# Shaping a minibinder for SoxS

A methionine, with its flexible, greasy side chain, sits in a loop of the target, the regulatory protein SoxS from Rhodobacterales. Around it lie more methionines, aromatic rings and a few charged groups. The binder facing this site has 75 residues and three helices.

Target sequence: MIRKISALLFLWVASATFSTAGTELVMVEEPGCVYCMRWNTEVGPIYPKTPEGQAAPLRRIDLTESLPADLSFRSRPVFTPTFVLMRDGQEVSRIEGYMGDNLFWGMLGMMFEQNSVHRSGG

Starting binder: SIRFRTLEQYKEFFKRTTKTERDYEWALEYLEDRLKKLERLLEDDPDDEDLEERLEYTREFYEFVLEEYEEYKRQ

Predicted structure:
């Protein structure tokens, strides 16, 4: 009896640790996307090292393929790159396009703040 | 929740974050290509009101960025 209660409590604690992993930034890309390649060069290497990248780990998907069944988009993305903030697989907001790193970081920060994405130090 | 679709928020943020000639050039290059893509998509589906709205929004932002770049060059 007591061991079953402890196992349930353990599973609850494990579930709590996974709840922070439910937030991700989905990058919608496609072959030959020049602005995706620019993002990959300019932002990609540093993104996982930033508070933003740790709060919303990057997930890449290819627009030319079927959208993953675990992701719910408000509408099918039309442009690449498109960055979709997902919470537990549900689209919260999106940034369409990449017009340079300075604008990207600013728009990302505003999107996170306005959607209550908690960044370390923020 | 917030949409990064409000034109005035994009304009204000662009002014705060845009510091170099390269920033303007990248934005203009992207916006020009986006306009071309929107125009091609509308040729295939001329009655798409969402694409028409996106084209109108993108043109207005493009003109804003052009004006900001001209102001930058005068400094």
């Amino acid at each position: 009896m007591i061991r079953k209660i402890s196992a349930l409590l353990f599973l609850w604690v494990a579930s709590a640790t996974f709840s922070t992993a439910g937030t991700e930034l989905v990058m919608v890309e496609e072959p030959g996307c020049v602005y995706c390649m620019r993002w990959n060069t300019e932002v990609g290497p540093i993104y996982p090292k930033t508070p933003e990248g740790q709060a919303a780990p990057l997930r890449r998907i290819d627009l030319t393929e079927s959208l993953p069944a675990d992701l719910s988009f408000r509408s099918r993305p039309v442009f690449t790159p498109t960055f979709v903030l997902m919470r537990d697989g549900q689209e919260v907001s999106r940034i369409e396009g990449y017009m340079g790193d300075n604008l990207f970081w600013g728009m990302l920060g505003m999107m996170f703040e306005q959607n209550s994405v908690h960044r370390s130090g923020g | 929740s917030i949409r990064f679709r409000t034109l005035e928020q994009y304009k204000e943020f662009f002014k705060r974050t845009t510091k170099t000639e390269r920033d303007y050039e990248w934005a203009l290059e992207y916006l020009e290509d986006r306009l071309k893509k929107l125009e091609r998509l509308l040729e295939d589906d001329p009655d798409d009101e969402d694409l028409e709205e996106r084209l109108e929004y993108t043109r207005e932002f493009y003109e804003f960025v052009l004006e900001e770049y001209e102001e930058y060059k005068r400094q």

All structures and outcomes here come from computation, and none from experiment. Each step mutates the best design so far and is compared with it.

## Step 1: Trp26Val and Leu31Trp

What happens when Trp26Val and Leu31Trp shift bulk along binder helix 2? Trp26 lies against target Glu42, and Leu31 against target Met99.

Predicted binding is greatly reduced, and the starting design stays. The variant cannot be placed reliably on the target. Tryptophan may crowd the space beside Met99, but either mutation could be responsible.

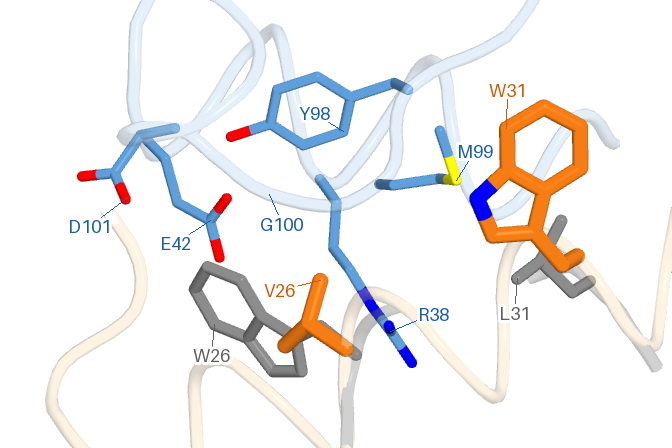
Trp26Val and Leu31Trp near target Arg38, Glu42 and Met99, with the variant overlaid on the earlier pose, old side chains gray, new ones orange and target residues blue. Throughout, dashed lines are the polar contacts of just the one model drawn; the text goes by what most predictions agree on, which may be fewer bonds.

## Step 2: Arg16Ile and Tyr30Arg

How does the binder fare with Arg16Ile and Tyr30Arg? Arg16, in helix 1, only grazes target Met110, while Tyr30, in helix 2, nestles among target Tyr35, Gly97 and Met99.

The pair ranks worse and is dropped. Its pose is uncertain. A charged chain probably suits that largely nonpolar spot poorly, though Ile16 may share the blame.

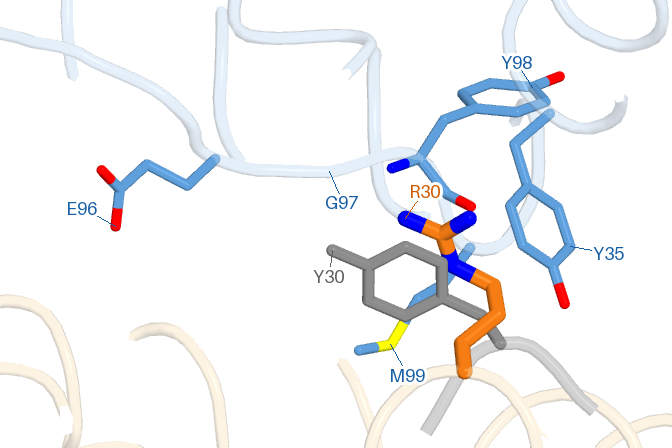
Tyr30Arg beside target Tyr35, Gly97 and Met99.

## Step 3: Phe4Tyr and Asp23Arg

What follows from Phe4Tyr and Asp23Arg? Phe4, in the binder's N-terminal loop, covers target Met107, Met110 and Met111. Asp23, in helix 2, hydrogen-bonds to target Asn102 but sits near the like charge of Asp101.

Predicted binding is essentially unchanged, so neither is kept. Arg23 forms a salt bridge with Asp101 and rests against Asn102, while Tyr4 makes no lasting contact. A gain and a loss may cancel.

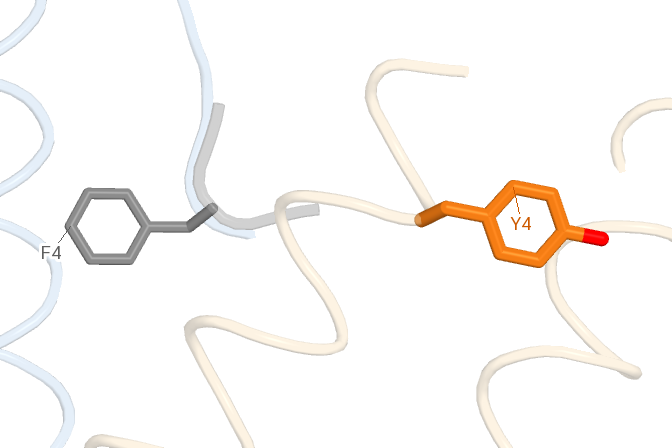
Phe4Tyr, with the old binder overlaid on the new pose and no target residue near enough to draw.

## Step 4: Tyr10Asn and Arg34Gln

What do two amides, Tyr10Asn and Arg34Gln, do? Tyr10, in helix 1, touches target Met107. Arg34, in helix 2, lies along target Phe79 and forms a salt bridge with Glu96.

The change is expected to reduce affinity and is discarded. No dependable pose emerges. Both replacements offer less nonpolar surface, which may be the cost.

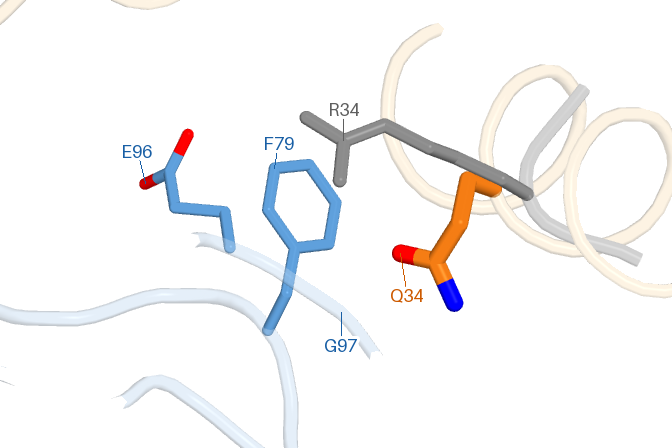
Arg34Gln near target Phe79, Glu96 and Gly97.

## Step 5: Arg5Ser and Asp33Glu

How does the interface respond to Arg5Ser and Asp33Glu? Arg5, in the N-terminal loop, is close to the positive charge of target Arg94. Asp33, in helix 2, touches and hydrogen-bonds to target Tyr35.

The modelled interface deteriorates, and the starting design remains. Ser5 stays clear of the target, and Glu33 still touches Tyr35 but loses the hydrogen bond. The longer acid may overshoot, although contacts also shift along helix 1.

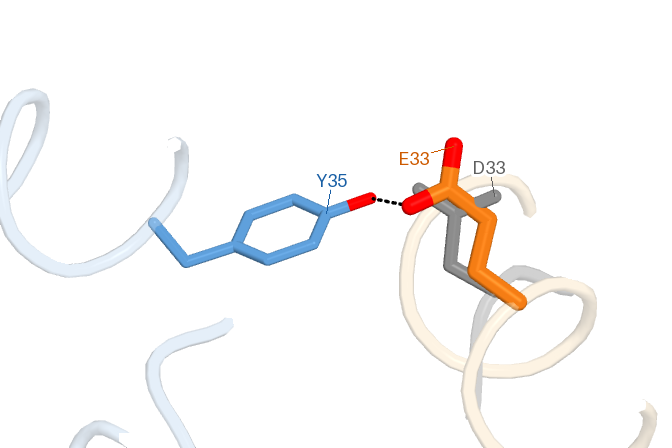
Asp33Glu beside target Tyr35.

## Step 6: Asp23Glu and Trp26Asn

What comes of Asp23Glu and Trp26Asn, both in helix 2? Asp23 hydrogen-bonds to target Asn102 near Asp101, and Trp26 leans on target Glu42.

Predicted binding is improved, and both mutations are carried forward. Glu23 keeps the same contacts, while Asn26 just brushes target Arg38 and Met99. Shedding a bulky ring may let the helix settle, or glutamate may favor the helix more than aspartate does. The two effects cannot be separated.

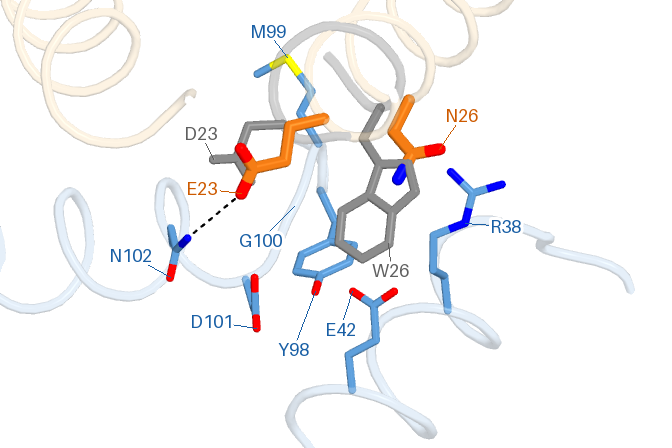
Trp26Asn and Asp23Glu near target Arg38, Glu42, Met99, Asp101 and Asn102.

## Step 7: Arg3Leu

What does Arg3Leu do in the binder's N-terminal loop? Arg3 has no consistent partner on the target.

The variant ranks about the same and is not kept. Leu3 finds no partner either, so in this model its nonpolar surface appears to go unused.

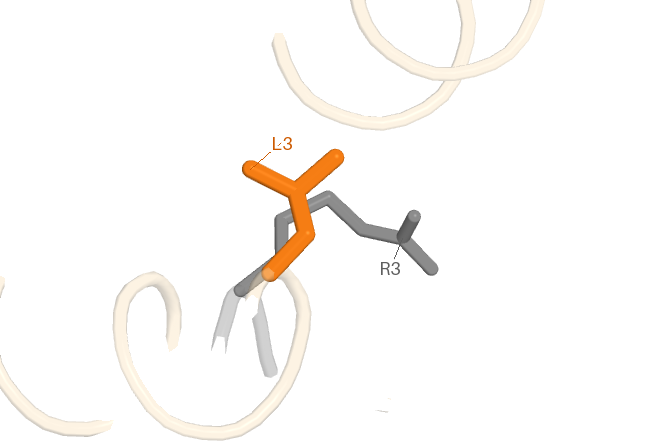
Arg3Leu, with no target residue near enough to draw.

## Step 8: Arg34Met

What happens when Arg34Met removes a charge but keeps a long chain? Arg34 touches target Phe79 and pairs with Glu96.

Predicted binding holds level, and arginine stays. Met34 still lies against Phe79, and binder Lys37 gains a salt bridge with target Glu30. The bridge from position 34 seems dispensable, though new contacts elsewhere may compensate.

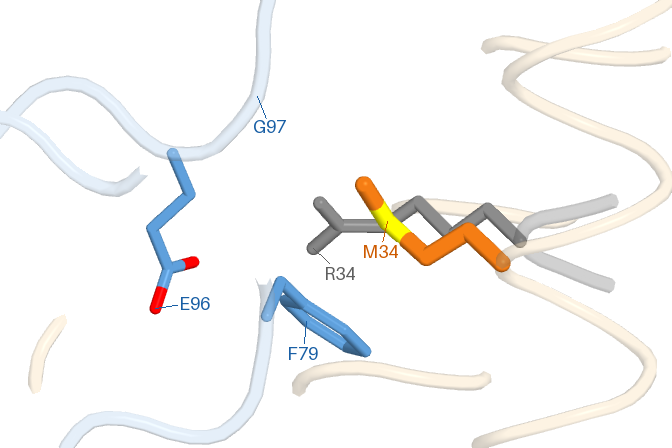
Arg34Met near target Phe79, Glu96 and Gly97.

## Step 9: Leu31Glu

How does Leu31Glu fare in helix 2? Leu31 sits against target Met99.

It is expected to reduce affinity sharply and is rejected. Glu31 hardly reaches Met99. A carboxylate is costly to shield from water, and methionine offers no charge in return, so this position probably needs a nonpolar side chain.

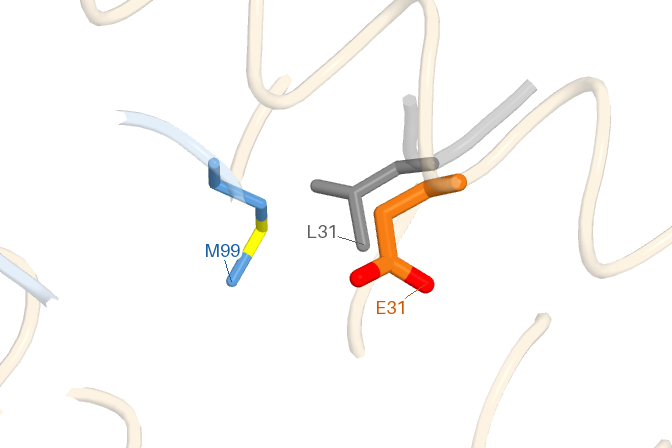
Leu31Glu beside target Met99.

## Step 10: Asn26Thr

Does Asn26Thr, a swap between small polar residues, matter? Binder Asn26 lightly touches target Arg38 and Met99.

The variant ranks worse, so asparagine remains. Thr26 makes the same faint contacts, which leaves the loss unexplained. Like the valine of step 1, threonine branches next to the backbone, a shape that may fit this helix poorly.

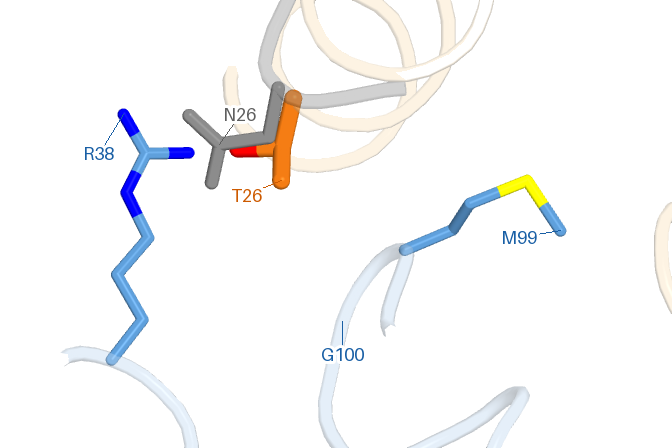
Asn26Thr near target Arg38, Met99 and Gly100.

## Step 11: Glu23Arg and Glu29Ser

What if Glu23Arg and Glu29Ser take two acids out of helix 2? Glu23 hydrogen-bonds to target Asn102 near Asp101. Glu29 forms a salt bridge with target Arg38 and a backbone hydrogen bond to Tyr35.

Predicted binding is reduced, and both are dropped. Arg23 again pairs with Asp101. Ser29 hydrogen-bonds to Tyr35 but gives up the bridge to Arg38. That loss is a plausible cause, although it is not tested alone here.

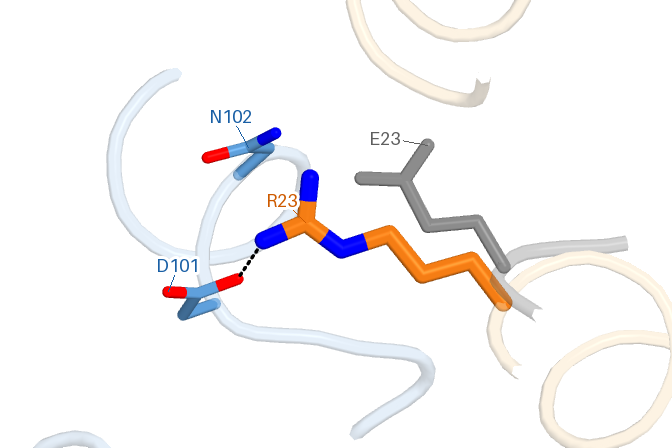
Glu23Arg beside target Asp101 and Asn102.

## Step 12: Thr17Ile

What is the effect of Thr17Ile in helix 1? Thr17 rests against target Asn102.

The modelled interface improves, and Ile17 joins the best design so far. It keeps the Asn102 contact and reaches target Leu103, which binder Phe13 and Phe14 now also touch. Trading a hydroxyl for more hydrocarbon apparently closes a nonpolar cluster around that leucine.

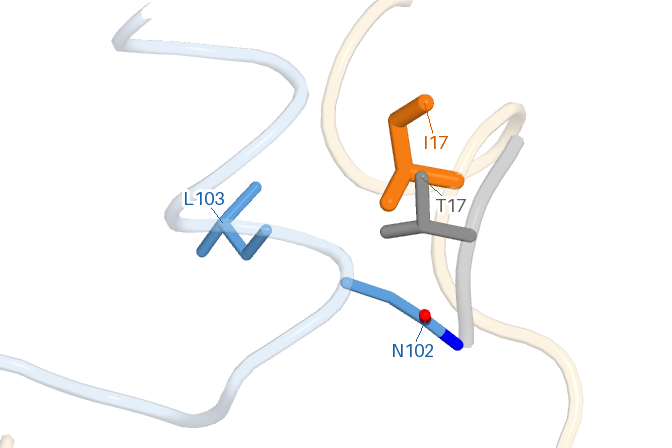
Thr17Ile beside target Asn102 and Leu103.

## Step 13: Arg34Val and Leu41Thr

What do the shorter side chains of Arg34Val and Leu41Thr bring to helix 2? Arg34 contacts target Phe79 and Glu96, and Leu41 skims target Val78.

This variant ranks far worse and is set aside. Val34 still meets Phe79 but has no salt bridge, and Thr41 drifts out of contact. Since methionine at 34 is tolerated, lost reach or two branched residues weakening the helix seem likelier causes than lost charge.

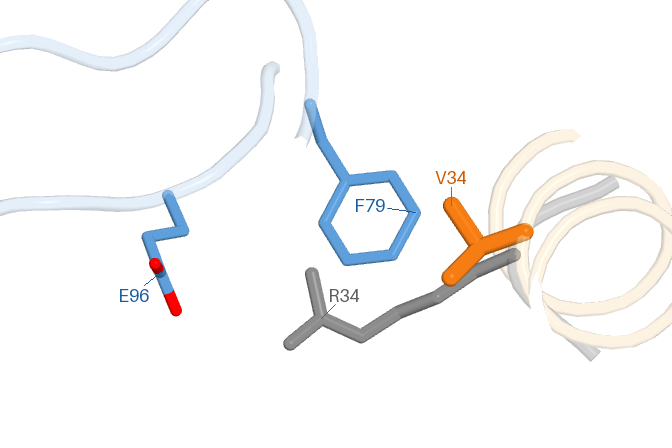
Arg34Val near target Phe79 and Glu96.

## Step 14: Tyr30Phe

What changes when Tyr30Phe removes a hydroxyl? The binder's Tyr30 ring contacts target Tyr35, Gly97 and Met99.

Predicted binding stays about the same, and tyrosine is retained. Phe30 keeps those partners and adds target Tyr98, while binder Ala27 loses touch with Met99 and binder Arg34 loses its salt bridge. The ring seems to matter more than the hydroxyl.

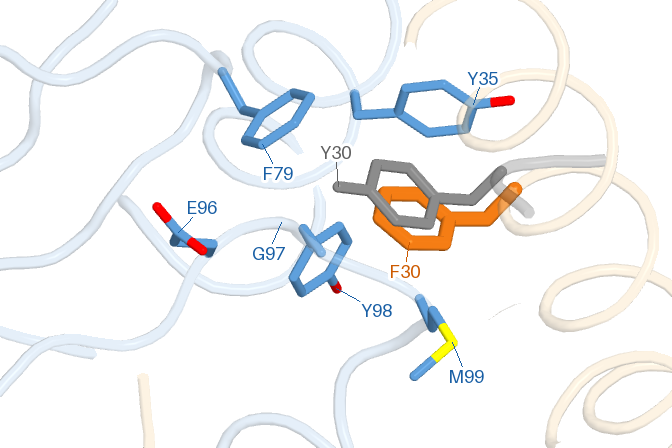
Tyr30Phe among target Tyr35, Gly97, Tyr98 and Met99.

## Step 15: Phe14His and Ile17Val

How do Phe14His and Ile17Val affect helix 1? Both original residues touch target Leu103, and Ile17 also meets Asn102.

The modelled interface deteriorates, so neither is adopted. The new residues keep the same partners. A more polar ring and a smaller aliphatic chain probably cover Leu103 less well, but their shares are unknown.

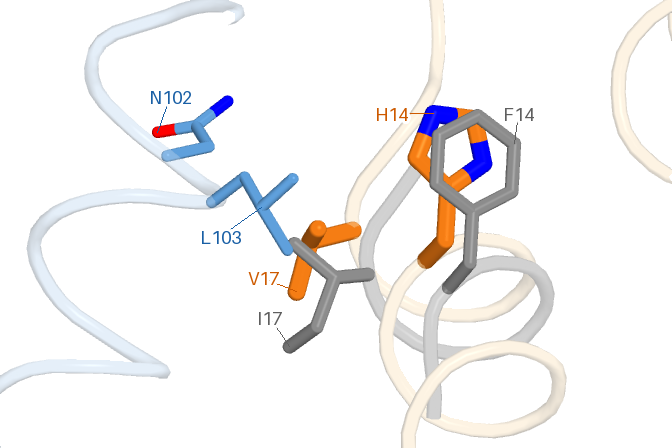
Ile17Val and Phe14His beside target Asn102 and Leu103.

## Step 16: Glu29Phe

What happens when Glu29Phe puts a ring in place of an acid? Binder Glu29 lies against target Tyr35, makes a backbone hydrogen bond to it and pairs with Arg38.

Predicted binding falls steeply, and glutamate stays. Phe29 only grazes Tyr35, and both polar links vanish. Together with step 11, this suggests that the position favors an acid facing Arg38.

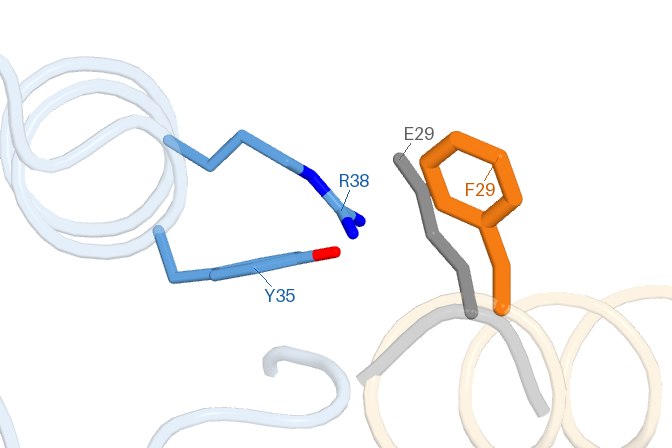
Glu29Phe near target Tyr35 and Arg38.

## Step 17: Ala27Gly and Phe61Ala

What results from trimming the binder with Ala27Gly and Phe61Ala? Ala27, in helix 2, presses against target Met99, which Phe61, in helix 3, only brushes.

The pair ranks far worse and is discarded. Gly27 scarcely touches Met99, and Ala61 has no stable contact. Binder Phe14 also leaves Leu103, and binder Glu29 loses its hydrogen bond to Tyr35. These wider losses suggest a loosened fold, which either mutation could cause.

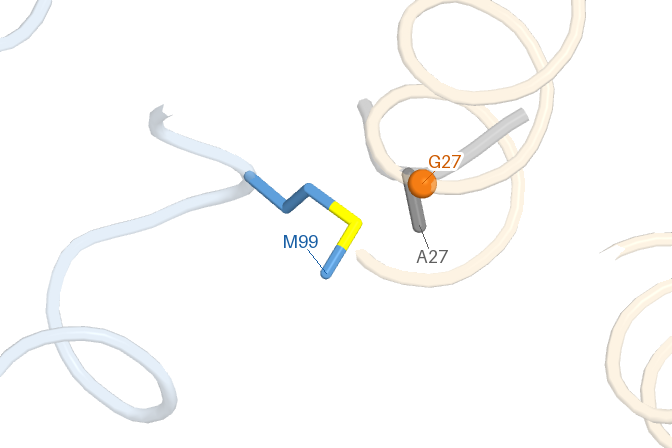
Ala27Gly beside target Met99.

## Step 18: Arg3Leu

What does Arg3Leu do in the design that carries Ile17? Here binder Arg3 makes a glancing contact with target Gln114.

It is expected to enhance affinity greatly and is kept. Leu3 settles onto target Met107, Met110 and Met111 and makes a backbone hydrogen bond to Gln114, while binder Phe4 gains contact with Met107. Leucine suits this greasy patch, yet the same mutation makes no difference in step 7. Ile17 may position the binder so that the loop can reach, though the contacts do not establish this.

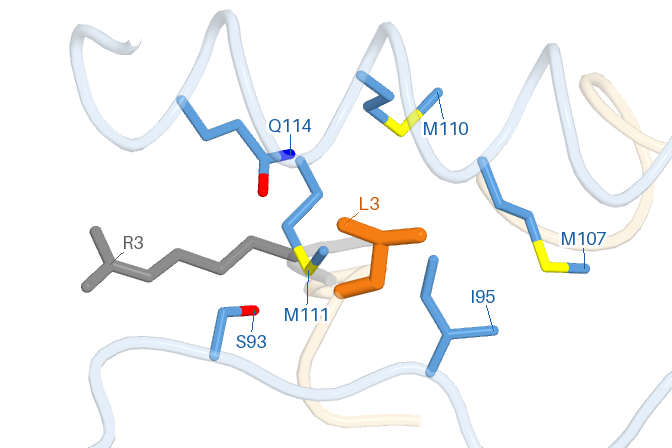
Arg3Leu beside target Met107, Met110, Met111 and Gln114.

## The resulting design

The best design overall carries Arg3Leu, Thr17Ile, Asp23Glu and Trp26Asn. It ranks far better than the start, and its interface is predicted with confidence.

Final binder: SILFRTLEQYKEFFKRITKTEREYENALEYLEDRLKKLERLLEDDPDDEDLEERLEYTREFYEFVLEEYEEYKRQ

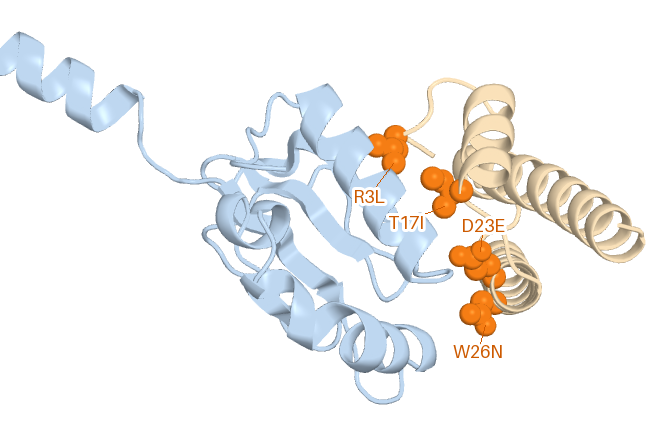
The whole final complex, with the target pale blue, the binder pale orange and side chains that differ from the start as orange spheres.

## What SoxS wants from a binder

The predictions favor nonpolar cover for the target helix bearing Leu103, Met107, Met110 and Met111. Binder Leu3, Phe4, Tyr10 and Phe13 cover the methionines, while Phe13, Phe14 and Ile17 surround Leu103. At target Met99, they favor binder Ala27, Leu31 and an aromatic ring at 30, either tyrosine or phenylalanine.

Beside this nonpolar surface, the favored binder has Glu29 facing target Arg38, Asp33 hydrogen-bonding to target Tyr35, and a long side chain at 34, charged or not, along target Phe79. Glu23 with Asn26 is the preferred pair at the start of helix 2.

The predictions argue against an acid at binder position 31, a ring at 29 and threonine at 26. With less certainty, because the mutations come in pairs, they also disfavor charge at 30, bulk at 31, smaller or more polar residues around target Leu103, and trimming binder Ala27 and Phe61.